The target is phosphoenolpyruvate--glycerone phosphotransferase from Eubacteriaceae.

Target sequence: MLGMVIVSHSEKIAEGVRELALQMAKDVNIVPAGGLCDGGIGTDLEKIMNGISEADSGEGVIVLMDLGSAVMTTEMAIDMVENDVTMIDGPVVEGGIAASVTIMSGGSIEDIKNAVDECKTINKF

Starting nanobody (VHH), numbered sequentially along the chain: QVQLVESGGALVQPGGSLRLSCAASGFTFEDYIDSWYRQAPGKEREWVAAINSDGDFTSYEDSVKGRFTISRDDARNTVYLQMNSLKPEDTAVYYCARKPAKSSKSPIYWGQGTQVTVSS

Here is the predicted structure of the unmutated complex.
Amino acid sequence: MLGMVIVSHSEKIAEGVRELALQMAKDVNIVPAGGLCDGGIGTDLEKIMNGISEADSGEGVIVLMDLGSAVMTTEMAIDMVENDVTMIDGPVVEGGIAASVTIMSGGSIEDIKNAVDECKTINKF
Amino acid sequence: QVQLVESGGALVQPGGSLRLSCAASGFTFEDYIDSWYRQAPGKEREWVAAINSDGDFTSYEDSVKGRFTISRDDARNTVYLQMNSLKPEDTAVYYCARKPAKSSKSPIYWGQGTQVTVSS
């Protein structure tokens, strides 16, 4: 089963997305990597690296993030680990749920990308 | 043919300084991340610091921030770790590592390590 890491500038955002996604996808390994290590706002390279290691069952990891300003730190973390990691571009809340449900259903990376892409254009009302 | 060779490890007293060097040879890719890791006896290897190939992005593990500085000398193909205000907790084998950037599956290339011991 693929693992998932939620990268965010906020520890609380990452934890909240994980909590919500687990309601729909209880068996998915979802690891929050939000905020600085001291609890401050920002992204943390070591948290992302450790999150990837914790999330990976040997079948790879996908990563979603809250804002585009997390891209550089996430790319650096990916560049430093040997794990099979794919960044997925999309809204972190809706995409996190869609991605985790797709993982639980045995979906591929392509299926996950498609599910998260759909979140970019679906209106709430 | 690719090789990373660390040097500069020594026995020092608490509060002392050391500079570690990592000489790289045989690498042909242009975008990469150089890192220092350390492994204390009975513990898992842990990340310490990283620098990209351009030298404009550095990052440090929290316990070493303000004490350790990673740098590079491209003319010598060498990465350094300047370690100041050393503590007994910094005792470990220090490894340098290089990994191709912008690739999710590239292997990490490791040096053989250099021993740093901080003891009175």
């Amino acid at each position: 089963m693929l693992g998932m890491v939620i990268v965010s500038h906020s520890e609380k955002i990452a934890e909240g997305v994980r909590e919500l996604a687990l309601q729909m996808a209880k068996d998915v390994n979802i690891v929050p990597a939000g905020g600085l290590c001291d609890g401050g706002i920002g992204t943390d390279l070591e948290k992302i690296m450790n999150g990837i290691s914790e999330a990976d069952s040997g079948e790879g990891v996908i990563v979603l993030m809250d804002l585009g300003s997390a891209v550089m730190t996430t790319e650096m973390a990916i560049d430093m680990v040997e794990n099979d990691v794919t960044m997925i571009d999309g809204p972190v809340v809706e995409g996190g749920i869609a991605a985790s449900v797709t993982i639980m259903s045995g979906g591929s990376i392509e299926d996950i990308k498609n599910a998260v892409d759909e979140c970019k254009t679906i209106n709430k009302f | 043919q690719v090789q990373l060779v660390e040097s500069g490890g020594a026995l020092v007293q608490p509060g002392g300084s050391l500079r570690l060097s990592c000489a790289a040879s045989g690498f042909t890719f242009e975008d990469y991340i150089d890192s220092w890791y350390r492994q204390a006896p009975g513990k898992e290897r842990e990340w310490v610091a990283a620098i990209n190939s351009d030298g404009d992005f550095t990052s440090y593990e929290d316990s070493v921030k303000g004490r350790f500085t990673i740098s590079r000398d491209d003319a010598r193909n060498t990465v350094y770790l300047q370690m100041n205000s050393l503590k007994p907790e910094d005792t470990a084998v220090y490894y340098c590592a290089r990994k191709p950037a912008k690739s999710s599956k590239s292997p990490i290339y490791w040096g053989q390590g250099t021993q740093v011991t901080v003891s009175s």

All structures and binding outcomes here are computed predictions, and none comes from an experiment.

Which way does I108Y shift affinity? The binder's I108, in CDR3, rests against target E82 and makes a backbone hydrogen bond to it.

Neither way: predicted affinity is about the same, so the starting design is kept. The tyrosine lies against target M80 and hydrogen-bonds to its backbone, and binder K65 gains a salt bridge with target D44. However, position 108 gives up E82, binder W47 loses target M49, and binder K99 loses target V81. These gains and losses may cancel.

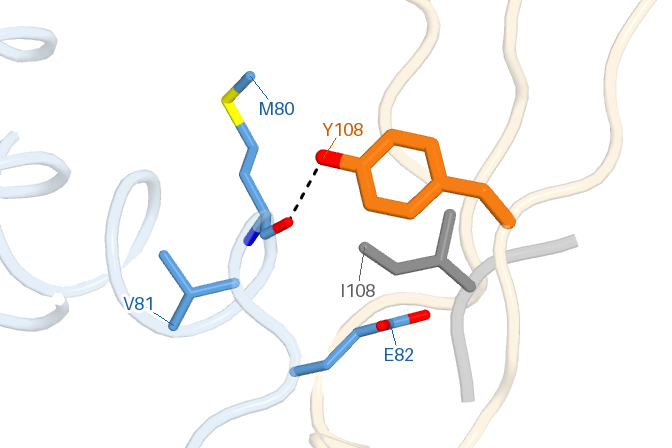
I108Y is shown with the old side chain in gray, the new one in orange, and target M80, V81 and E82 in blue. Throughout, dashed lines are the polar contacts of just the one model drawn; a bond that most other predictions lack is treated as absent in the text.

Would binding stay the same with N52V+S59R+K99R? In CDR2, N52 grazes target M76 and S59 grazes target L45. In CDR3, K99 lies against target D79, M80 and V81 and hydrogen-bonds to the V81 backbone.

No, it is predicted to fall sharply. The variant has no reliable pose from which to read contacts. The arginines may be hard to accommodate, but no single mutation can be blamed.

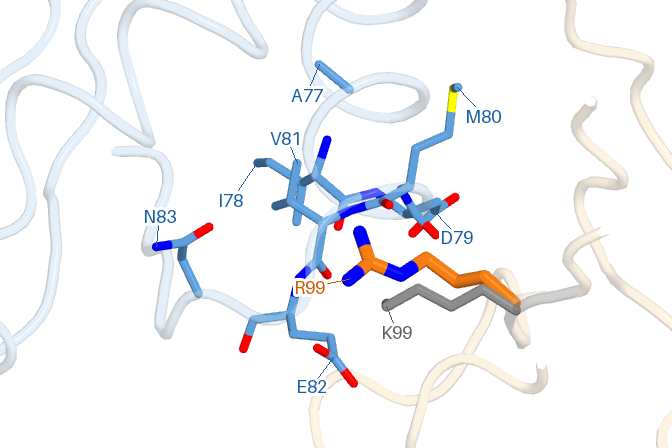
K99R is laid onto the earlier design's pose, beside target residues A77 through N83.

What happens to binding when the binder carries P100S? This CDR3 proline makes only glancing contact with target D79.

Predicted binding deteriorates, and the proline stays. The serine variant cannot be placed with confidence, and the proline's faint contact does not explain the loss.

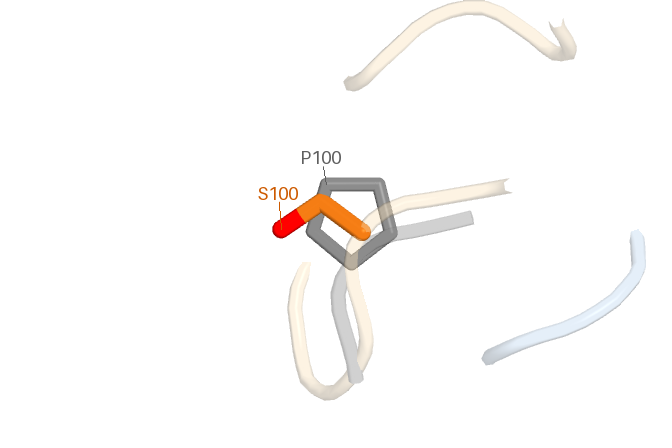
P100S is shown with no target residue close enough to be drawn.

What does S59Q+A101Y+I108R do to binding? Binder S59 brushes target L45, while in CDR3, A101 sits against target D79 and I108 holds target E82.

It greatly weakens predicted binding, leaving no trustworthy pose. All three side chains grow, so crowding is plausible, though their effects cannot be separated.

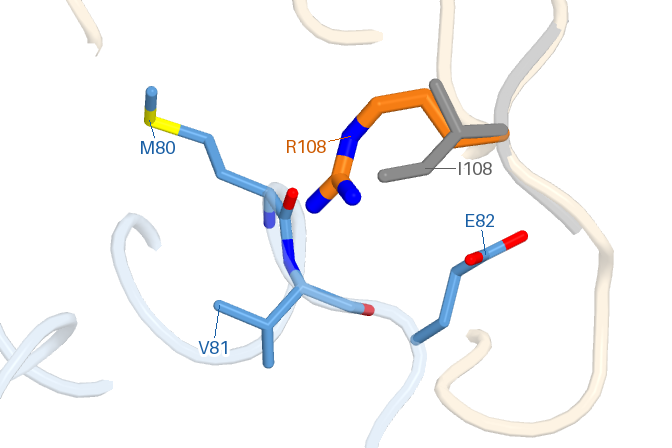
I108R is laid onto the earlier design's pose, near target M80, V81 and E82.

Is binding better after S35K, or not? The small S35, in CDR1, only just reaches target M80.

It is not: the prediction is far worse, and the binder's placement is uncertain. A long, charged lysine may find neither room nor a partner beside the nonpolar methionine.

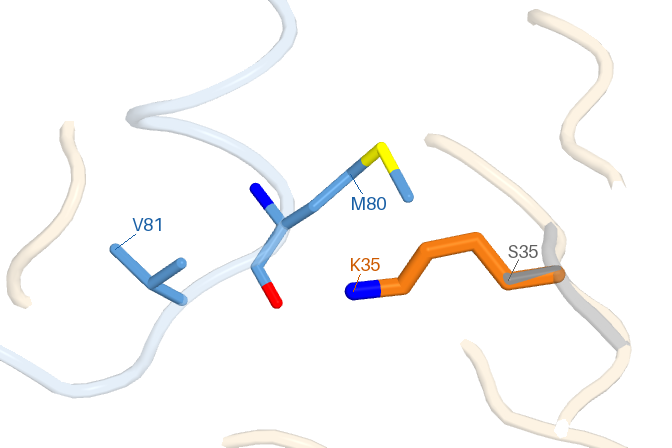
S35K is laid onto the earlier design's pose, next to target M80 and V81.

In which direction does S35Y move affinity? The same serine at the edge of target M80 now becomes an uncharged aromatic residue.

Downward, with a large predicted drop and no dependable pose. Since lysine and tyrosine both fare badly, limited space is a likelier explanation than charge alone. S35 is retained.

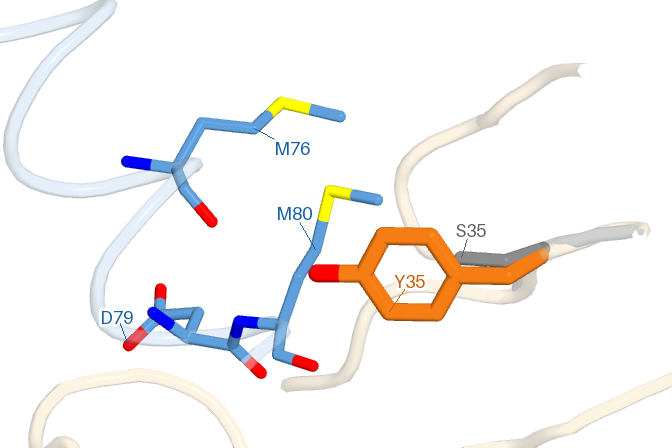
S35Y is laid onto the earlier design's pose, with target M76, D79 and M80.

If I108L were the only difference from the best design so far, would binding remain the same? The isoleucine that contacts target E82 and makes a backbone hydrogen bond to it is exchanged for its isomer.

No, computed binding decreases steeply, and no convincing pose emerges. Leucine branches farther from the backbone, which might alter how CDR3 sits. Yet tyrosine is tolerated here, and the contacts do not explain the difference.

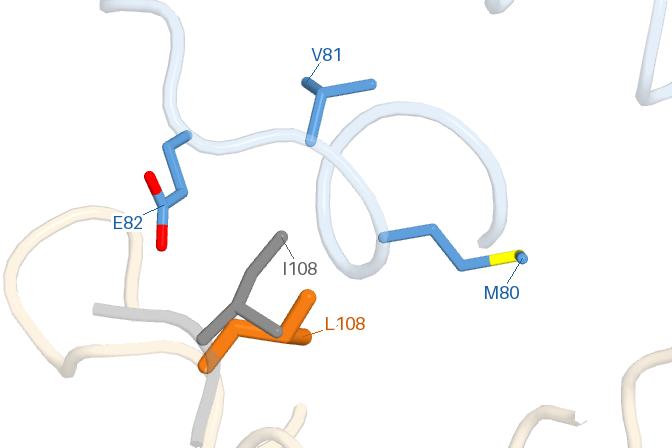
I108L is shown beside target M80, V81 and E82.

How does binding respond to D54R+S103N+I108Y? The comparison is still with the starting design, where D54 in CDR2 and S103 in CDR3 have no lasting target contact and I108 leans on target E82.

Predicted binding improves, and this variant becomes the best design so far. Y108 again meets target M80, its ring suiting the methionine and its hydroxyl able to bond to the backbone. R54 and N103 make no stable contact, but binder S104 now rests on target E82 and hydrogen-bonds to target D84. Binder W47 loses target M49, and binder K99 loses its packing with target D79 and its bond to V81.

Because I108Y alone changes little, the gain seems to need at least one of the other mutations. N103 might reposition the loop, or R54 might suit the acidic target surface from a distance. All three are carried forward.

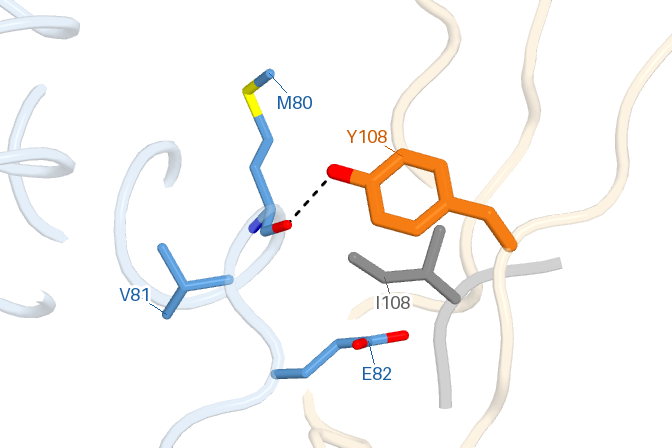
I108Y is shown in this variant with target M80, V81 and E82.

What is the effect of F57T+S104T+S106Y? F57, in CDR2, covers target M72, T73 and M76. In CDR3, S104 engages target E82 and D84, and S106 skims E82.

Modelled binding is much weaker, with no well-defined pose. Removing the ring from the methionines could be costly, as could enlarging the serines near the target's loop, but the variant does not distinguish these causes.

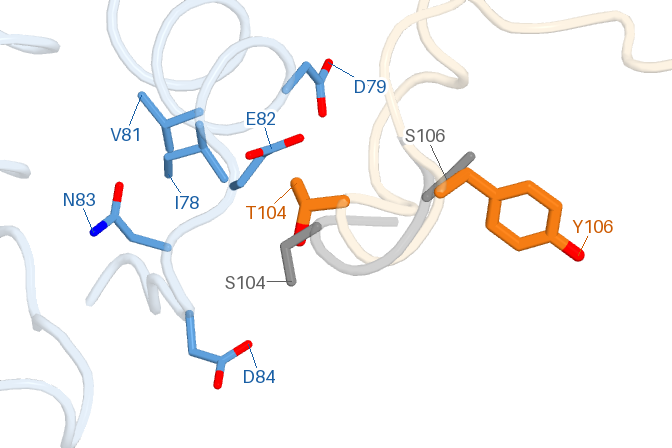
S104T and S106Y are laid onto the earlier design's pose, near target residues including D79, E82 and D84.

Does K102G make binding better, or not? K102, in CDR3, hydrogen-bonds to target D79 through its backbone.

No, predicted binding is worse, so the lysine stays. Glycine keeps the backbone bond, which suggests another cause: it may loosen the loop, and it removes a positive charge near an acidic stretch of the target.

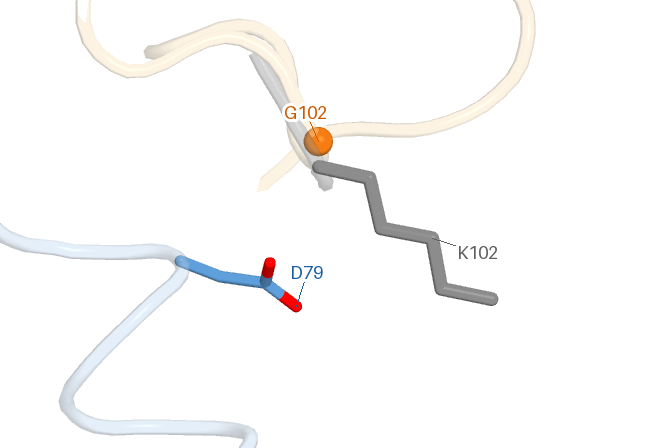
K102G is shown with target D79.

Which way does affinity go with A50N? The methyl group of A50, in CDR2, is tucked against target M80.

Predicted affinity goes down a long way, and the variant cannot be reliably positioned. Asparagine is larger and polar, probably a poor match for a snug spot against methionine, where its amide could lack hydrogen-bond partners.

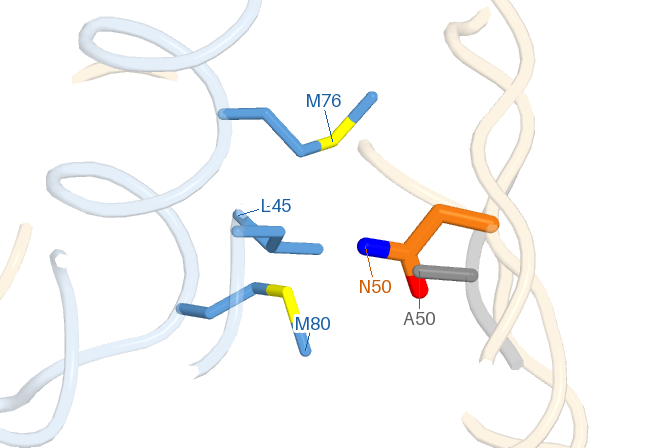
A50N is shown among target L45, M76 and M80.

Would binding hold steady if I33W were the only change? I33, in CDR1, nestles against M76, D79 and M80 on a target helix.

No, it is expected to decrease greatly, and the bound arrangement is unclear. Tryptophan is also hydrophobic, so the likely difficulty is fitting its broad ring system where isoleucine sits.

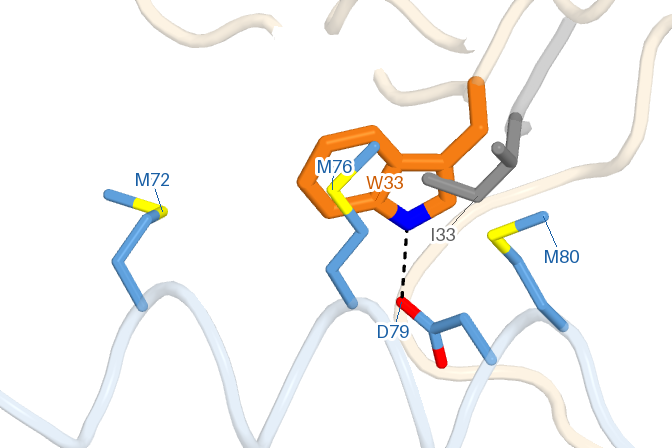
I33W is shown with target M72, M76, D79 and M80.

What becomes of binding with F57A? Here the CDR2 phenylalanine spanning target M72, T73 and M76 is changed on its own.

Binding is predicted to deteriorate, and F57 is kept. Alanine still touches M72 but no longer reaches T73 or M76. The ring probably helps by covering this largely nonpolar face of the helix.

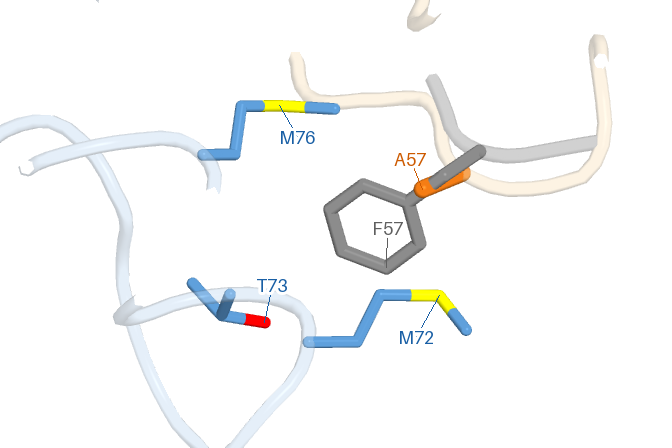
F57A is shown beside target M72, T73 and M76.

What does D56L do to binding? D56, in CDR2, has only marginal contact with target M72.

It weakens computed binding by a wide margin, so the aspartate remains. Leucine finds no consistent target contact, although binder K99 gains a hydrogen bond to the backbone of target D79. These changes do not explain so large a loss; the aspartate may help shape the CDR2 turn.

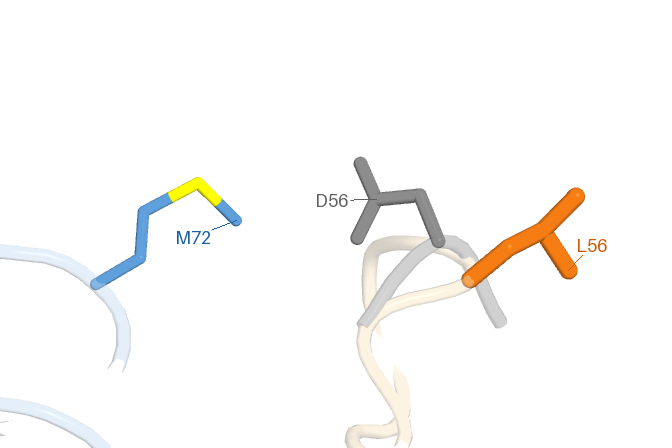
D56L is shown with target M72.

Is binding better after P100E, or not? In the best design so far, this CDR3 proline still only grazes target D79.

Yes, predicted binding is better, and the mutation is kept. E100 itself hardly contacts D79, but binder K102 now forms a salt bridge with that residue. Glutamate may let the loop present the lysine more favorably. Simply removing proline is unlikely to be enough, since serine fares worse than proline, although that comparison is made in the starting design.

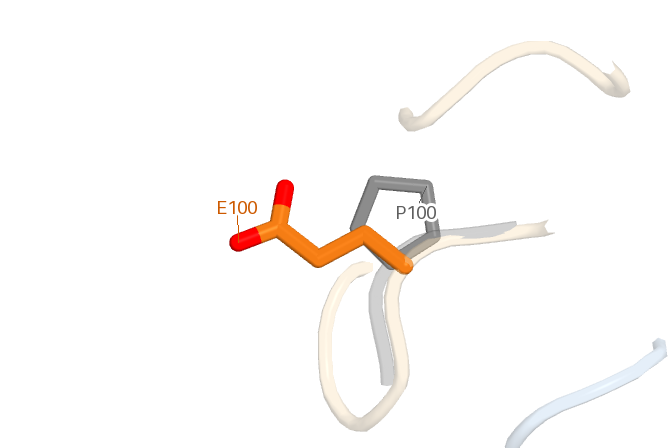
P100E is shown with no target residue near enough to be drawn.

Which design is best overall? It carries D54R+P100E+S103N+I108Y and is predicted to bind far better than the starting nanobody, with moderate confidence in its modelled interface.

Final sequence: QVQLVESGGALVQPGGSLRLSCAASGFTFEDYIDSWYRQAPGKEREWVAAINSRGDFTSYEDSVKGRFTISRDDARNTVYLQMNSLKPEDTAVYYCARKEAKNSKSPYYWGQGTQVTVSS

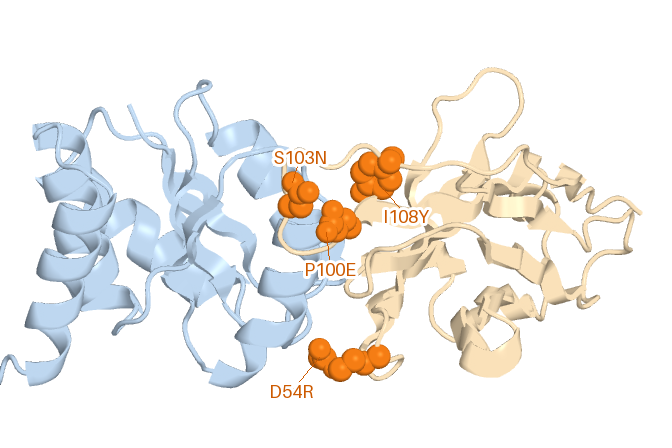
The whole final complex is shown with the target in pale blue, the binder in pale orange, and the side chains that differ from the start as orange spheres.

What, then, does this target want from a binder? The predictions favor closely fitted nonpolar side chains over target M72, M76 and M80. On the binder, that means a medium aliphatic residue at I33, a small one at A50 and an aromatic ring at F57. Framework W47 lies against target L45, E46 and M80, and Y108 adds packing and a hydrogen bond at M80, though it brings no predicted gain alone.

Beside this patch, the predictions favor a CDR3 that meets the target's acidic residues. Binder A101 and a positive K102 face D79, K99 lies along M80 and E82, and a small, polar S104 reaches E82 and D84. Both improvements come with new contacts made by unchanged residues, so positions that scarcely touch the target are worth exploring.

The predictions argue against bulk at binder positions 33 and 35, a larger polar residue at 50, and stripping the side chains from F57 or K102. They also disfavor D56L, P100S and I108L, so neither a faint contact nor a conservative substitution makes a mutation safe.